Q: How does the starting minibinder sit on its target, a winged helix DNA-binding domain-containing protein from Actinomycetes?

Target: MTAEQHPVTGLDEVVHQRVRLGILTIAHEARRAEFGYLRTQLDLTAGNLSKHLSVLEAAGLIELEKGYAGKRGRTWITLTPAGDVALAEEVGRLKALIARIETNPEAR

Starting binder: DELVLFEKDKDLDGNPMLFFKARGLSDDEIEERVEAYVKSQGITKYTMEWFFDGDDRLIQVKYAQ

A: All structures and outcomes here are computed, not measured. The binder's strands lie against the target, with binder Phe51 and Leu58 on target Phe35, and binder Phe19 over target Gly47. Binder Asp9 and Asp53 form salt bridges with target Lys51 and Arg39.

Q: What are the binder edits Phe51→Met and Phe52→Asp likely to do to binding?

A: Likely enhance it greatly, making this the current lead. The binder shifts, and Met51 keeps target Phe35 but leaves Ser50 and Leu64. Asp52 trades the ring's broad contacts for a salt bridge to target Arg74 and a backbone hydrogen bond to Gly36, though it sits near the target's like-charged Glu34. Neither edit can be credited alone.

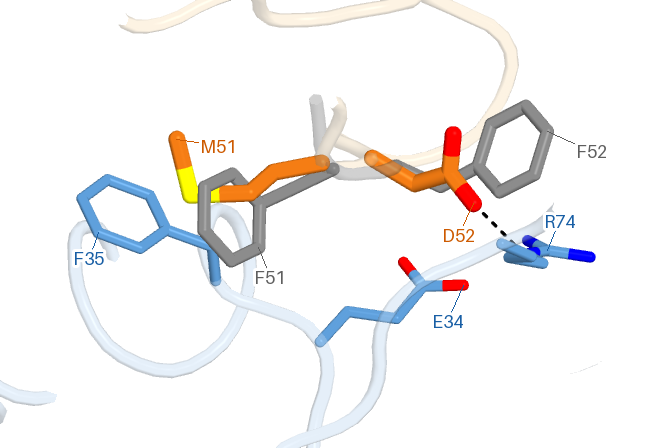
Phe51→Met and Phe52→Asp, with old side chains gray, new ones orange, and target Glu34, Phe35 and Arg74 blue. Throughout, dashed lines are the polar contacts of just the one model drawn; the discussion ignores those that don't recur across predictions.

Q: Is the variant with Glu7→Ile and Glu49→Asp expected to bind less well than the current lead?

A: Yes, much weaker binding is predicted. Ile7 cannot make glutamate's hydrogen bonds to the target backbone at Ala46 and Gly47. The pose shifts, and Asp49 still pairs with target Lys66 but loses Thr75 and nears the acidic Glu57.

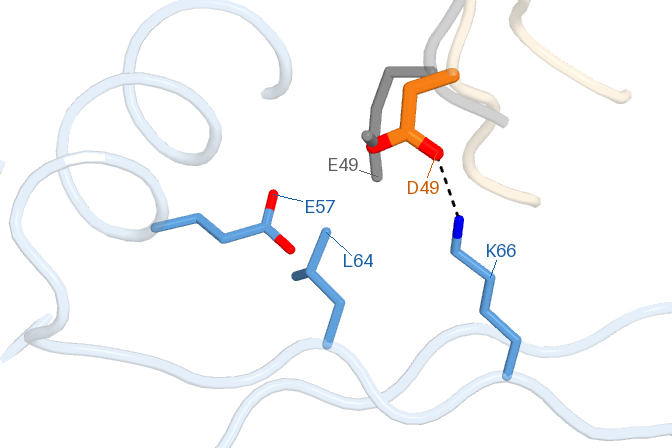
Glu49→Asp with target Glu57, Leu64 and Lys66.

Q: How do Asp9→Gln and Asp52→Leu affect predicted affinity?

A: Predicted affinity falls sharply. No reliable placement emerges, perhaps because the charges that paired with target Lys51 and Arg74 are both gone.

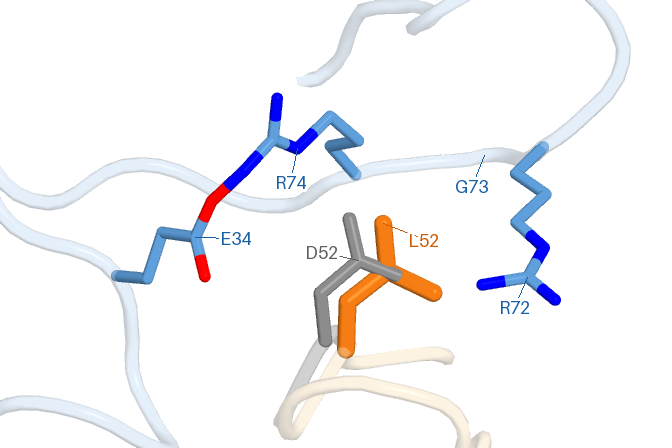
Asp52→Leu with target Glu34, Arg72 and Arg74.

Q: What are Met17→Glu and Trp50→Asp likely to do?

A: Likely diminish binding greatly. Met17 lay against target Gly47 and Ser50, and Trp50 against Arg72. The acids replacing them hardly reach the target, which suggests that lost packing is the cost.

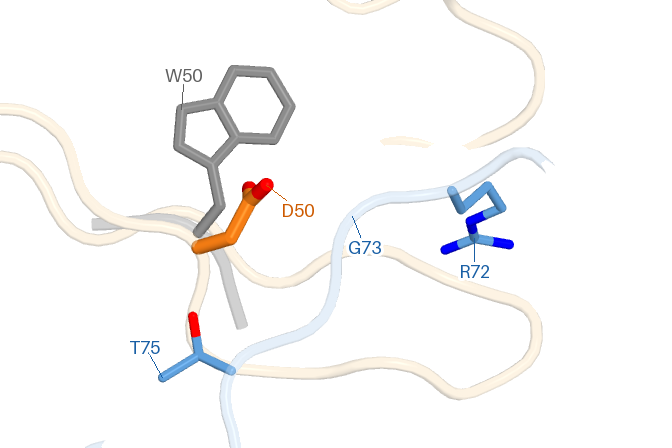
Trp50→Asp with target Arg72, Gly73 and Thr75.

Q: Is Glu7→Ser with Gln60→Phe predicted to bind less well?

A: Yes, far weaker binding is expected, and the pose is uncertain. Serine may be too short to reach the target backbone as Glu7 did, and phenylalanine cannot replace Gln60's hydrogen bond to target Ser50.

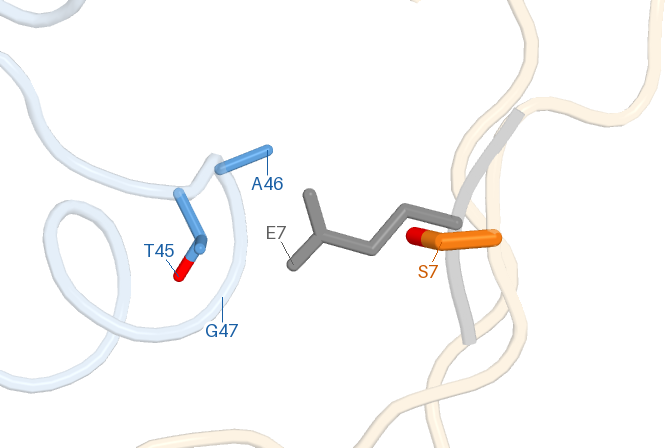
Glu7→Ser, overlaid on the earlier pose, with target Thr45, Ala46 and Gly47.

Q: What is the effect of Lys10→Glu and Phe19→Val?

A: Modelled affinity drops steeply, with no dependable pose. Lys10 only grazed target Lys51, whereas Phe19 covered target Ala46, Gly47 and Ser50, so losing the ring is a plausible but unproven cause.

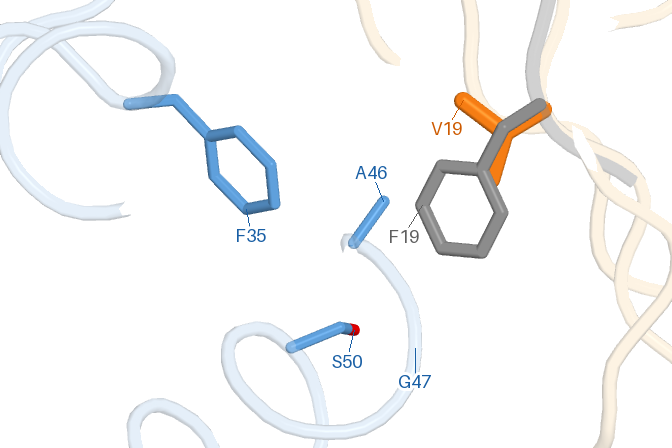
Phe19→Val, overlaid on the earlier pose, with target Phe35, Ala46, Gly47 and Ser50.

Q: What are Phe6→His and Asp53→Gln likely to do?

A: Likely little, so the current lead stays. His6 lets go of target Ala46, and Gln53 leaves target Gly36 and Arg39 for Arg74. Binder Asp52 takes over the Arg39 salt bridge, which may compensate.

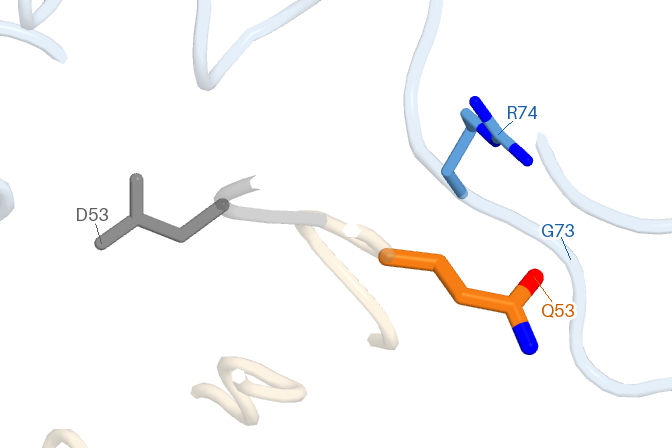
Asp53→Gln with target Gly73 and Arg74.

Q: Is weaker binding expected from Met51→Phe and Arg57→Pro?

A: No, better binding is predicted, and this becomes the current lead. The restored Phe51 touches target Thr75 as well as Phe35, while Pro57 gives up arginine's hydrogen bond to target Gly73. Binder Asp27 gains a salt bridge to target Arg74. The ring may fill the site better, but this step doesn't separate the edits.

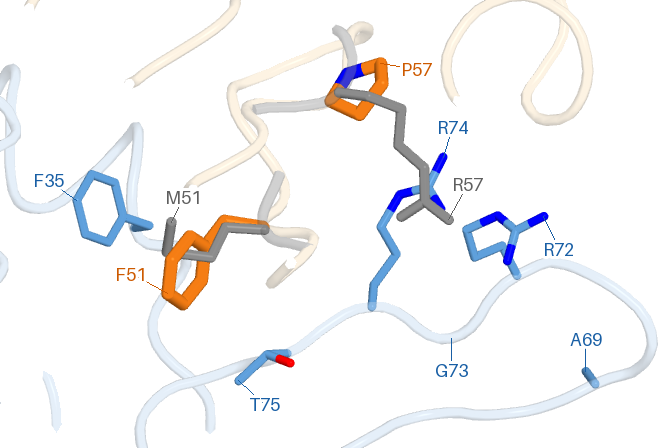
Met51→Phe and Arg57→Pro with target Phe35, Gly73, Arg74 and Thr75.

Q: How does modelled affinity respond to Phe19→Pro and Asp52→Glu?

A: It is predicted to fall a long way, and the binder cannot be placed with confidence. Proline removes the ring over target Gly47 and tends to disrupt strands. The longer acid's share of the loss is unknown.

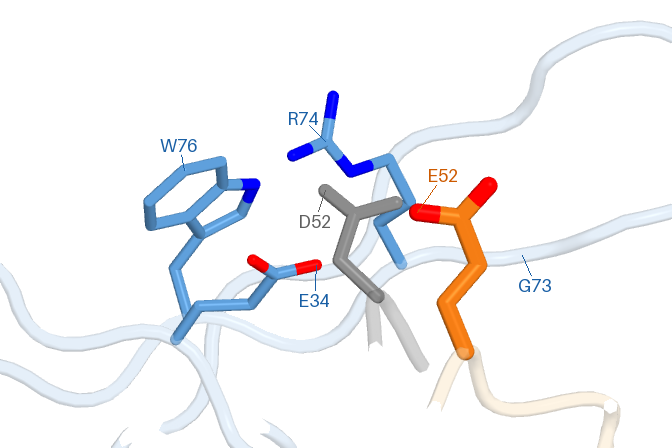
Asp52→Glu with target Glu34, Arg74 and Trp76.

Q: What are Asp9→Tyr and Glu49→His likely to do?

A: Likely weaken binding severely. Tyr9 rests against target Gly47, Asn48 and Lys51 but forfeits the salt bridge, and His49 loses target Lys66 and Thr75. Added bulk seems a poor substitute for acids facing these lysines.

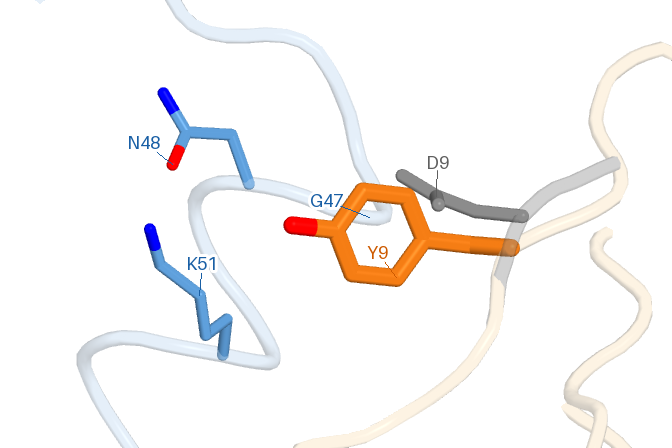
Asp9→Tyr with target Gly47, Asn48 and Lys51.

Q: Would Leu12→Gly with Phe51→Gln be expected to bind less well than the current lead?

A: Yes, much weaker binding is predicted. Gly12 has no side chain to lay against target Lys51. Gln51 keeps target Phe35 but loses Thr75, and a polar amide probably suits that aromatic neighbor less well.

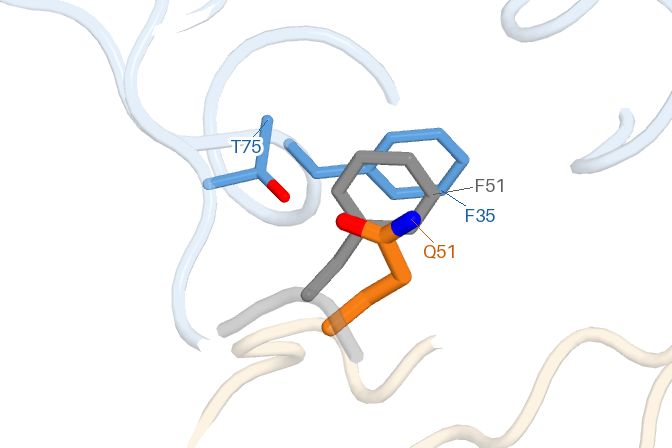
Phe51→Gln with target Phe35 and Thr75.

Q: What effect do Asp11→Tyr and Phe51→Ile have?

A: Computed affinity decreases greatly. Tyr11 reaches target Ser50, Lys51 and Ser54, where aspartate had scant contact, but binder Leu12 and Phe19 lose contacts there. Ile51 keeps only target Phe35, hinting that hydrophobicity alone is not enough.

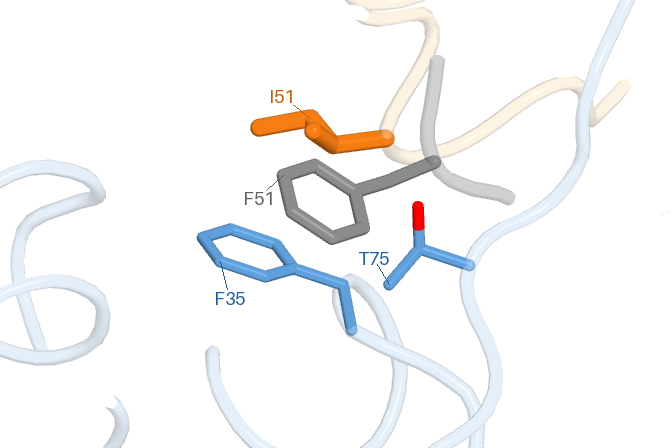
Phe51→Ile with target Phe35 and Thr75.

Q: What are Lys10→Tyr and Asp13→Asn likely to do?

A: Likely nothing, and neither is kept. Before and after, position 10 only brushes target Lys51, and position 13 makes no lasting contact.

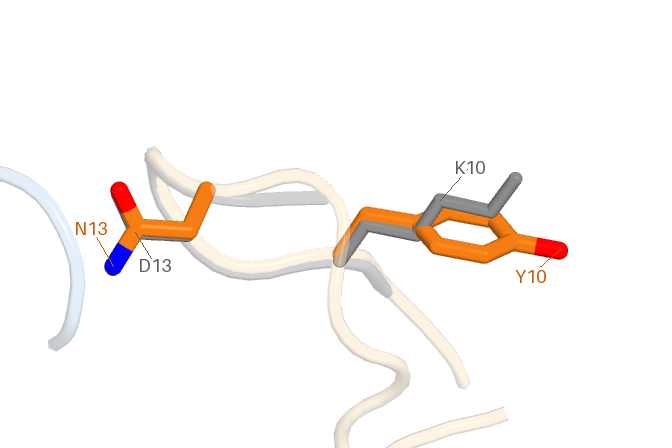
Lys10→Tyr and Asp13→Asn, with no target residue near enough to draw.

Q: Is weaker binding predicted for Glu7→Thr and Lys21→Trp?

A: Yes, far weaker binding is expected, with no trustworthy pose. Replacing Lys21 removes a like charge near target Arg39, but any relief seems outweighed by tryptophan's bulk or the loss of Glu7's hydrogen bonds.

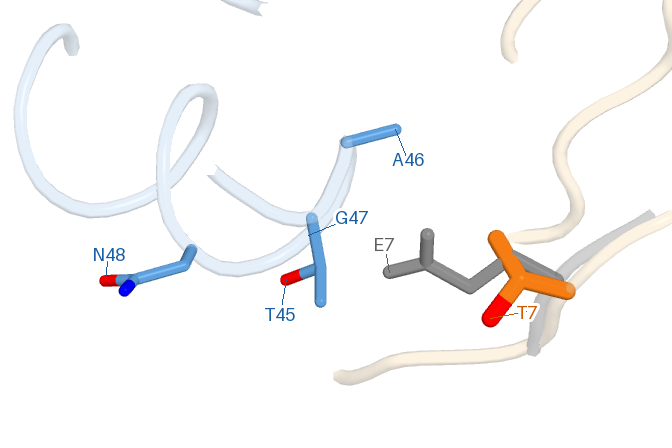
Glu7→Thr, overlaid on the earlier pose, with target Thr45, Ala46, Gly47 and Asn48.

Q: How do Phe51→Glu and Asp52→Leu affect computed affinity?

A: Predicted affinity decreases sharply. Glu51 gains a salt bridge to target Lys66 and hydrogen bonds to Thr75, but Leu52 loses the salt bridge to target Arg74 and hydrogen bonds to Gly36 and Trp76. Those losses, or the cost of burying an acid, may outweigh the gains.

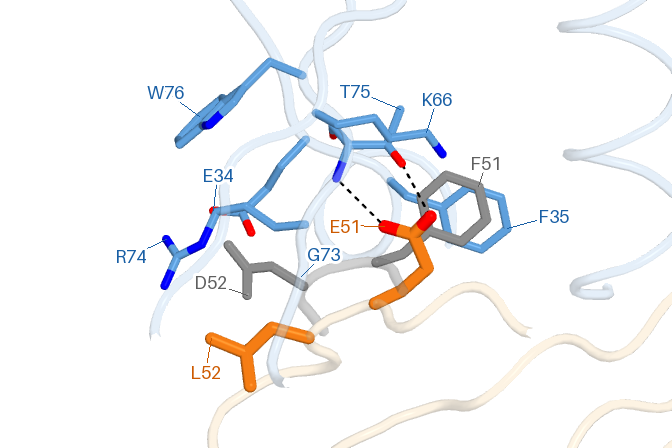
Phe51→Glu and Asp52→Leu with target Phe35, Lys66, Arg74 and Thr75.

Q: What are Glu7→Ile and Phe19→His likely to do?

A: Likely diminish binding greatly, leaving the pose unresolved. Both original residues met target Ala46 and Gly47, so that patch presumably loses its hydrogen bonds and its hydrophobic cover together.

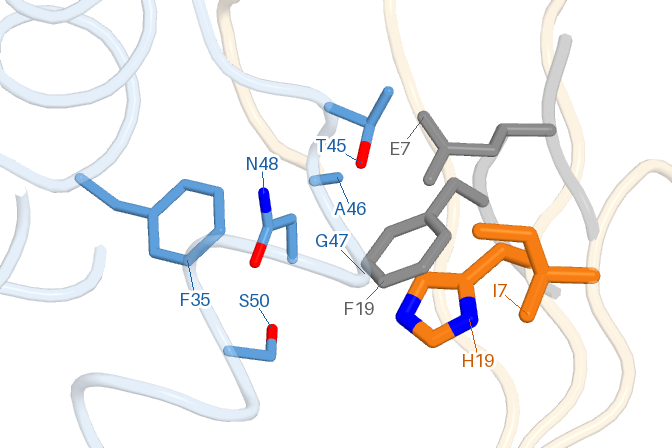
Glu7→Ile and Phe19→His with target Thr45, Ala46, Gly47 and Ser50.

Q: Would the Asp27→Ile variant be expected to bind less well?

A: Yes, weaker binding is predicted. On the binder's helix, Ile27 still touches target Arg72 but cannot form the salt bridge to Arg74, and binder Glu31 loses its own to Arg72. As a lone edit, it suggests that charge matters here.

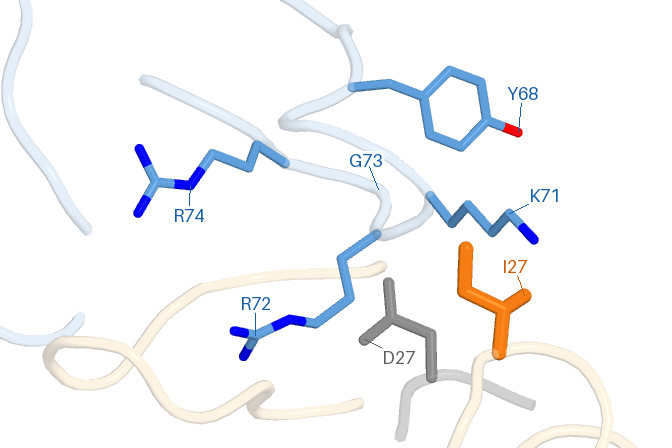
Asp27→Ile with target Lys71, Arg72 and Arg74.

Q: What is the effect of Asp52→Arg?

A: Predicted affinity increases, making this the current lead. Aspartate paired with target Arg74 but sat beside the acidic Glu34. Arginine pairs with Glu34 instead, lies against target Arg74 and Trp76, and adds a backbone hydrogen bond to Phe35. Turning that repulsion into attraction probably helps.

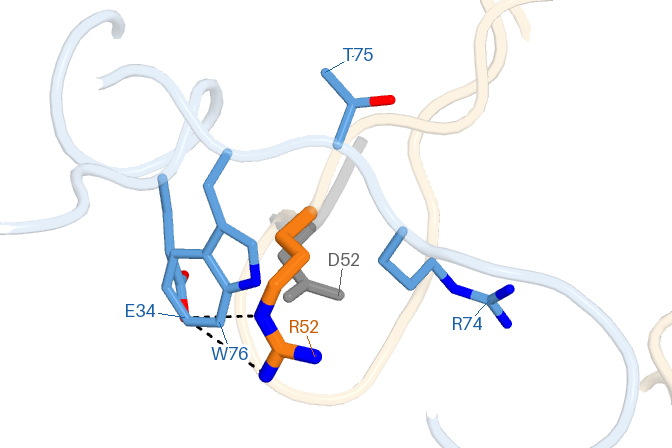
Asp52→Arg with target Glu34, Arg74, Thr75 and Trp76.

Q: Which design comes out best overall?

A: The one carrying Phe52→Arg and Arg57→Pro relative to the start, with Phe51 restored. It is predicted to bind far better than the starting design, and its interface is modelled with confidence.

Final binder: DELVLFEKDKDLDGNPMLFFKARGLSDDEIEERVEAYVKSQGITKYTMEWFRDGDDPLIQVKYAQ

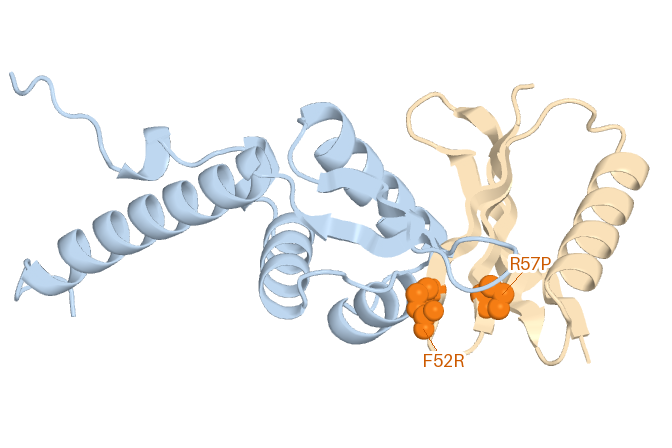
The final complex, with the target pale blue, the binder pale orange and changed side chains as orange spheres.

Q: What does this target want from a binder?

A: The predictions favor hydrophobic cover flanked by matched charges. Binder Phe51 and Leu58 meet target Phe35, while binder Phe19 and Met17 cover the target helix around Gly47, where binder Glu7 bonds to the backbone. Acids suit the target's basic residues: binder Asp9 faces Lys51, Glu49 faces Lys66, and Asp27, Asp28 and Glu31 face the stretch from Lys71 to Arg74. At binder position 52, arginine is favored over aspartate, apparently because it pairs with target Glu34.

The predictions disfavor replacing Glu7 or Phe19, removing the paired acids at 9, 27 and 49, or trading Met17 and Trp50 for acids. Only positions 27 and 52 are isolated by single edits, so the remaining advice is inferred from paired edits and modelled contacts.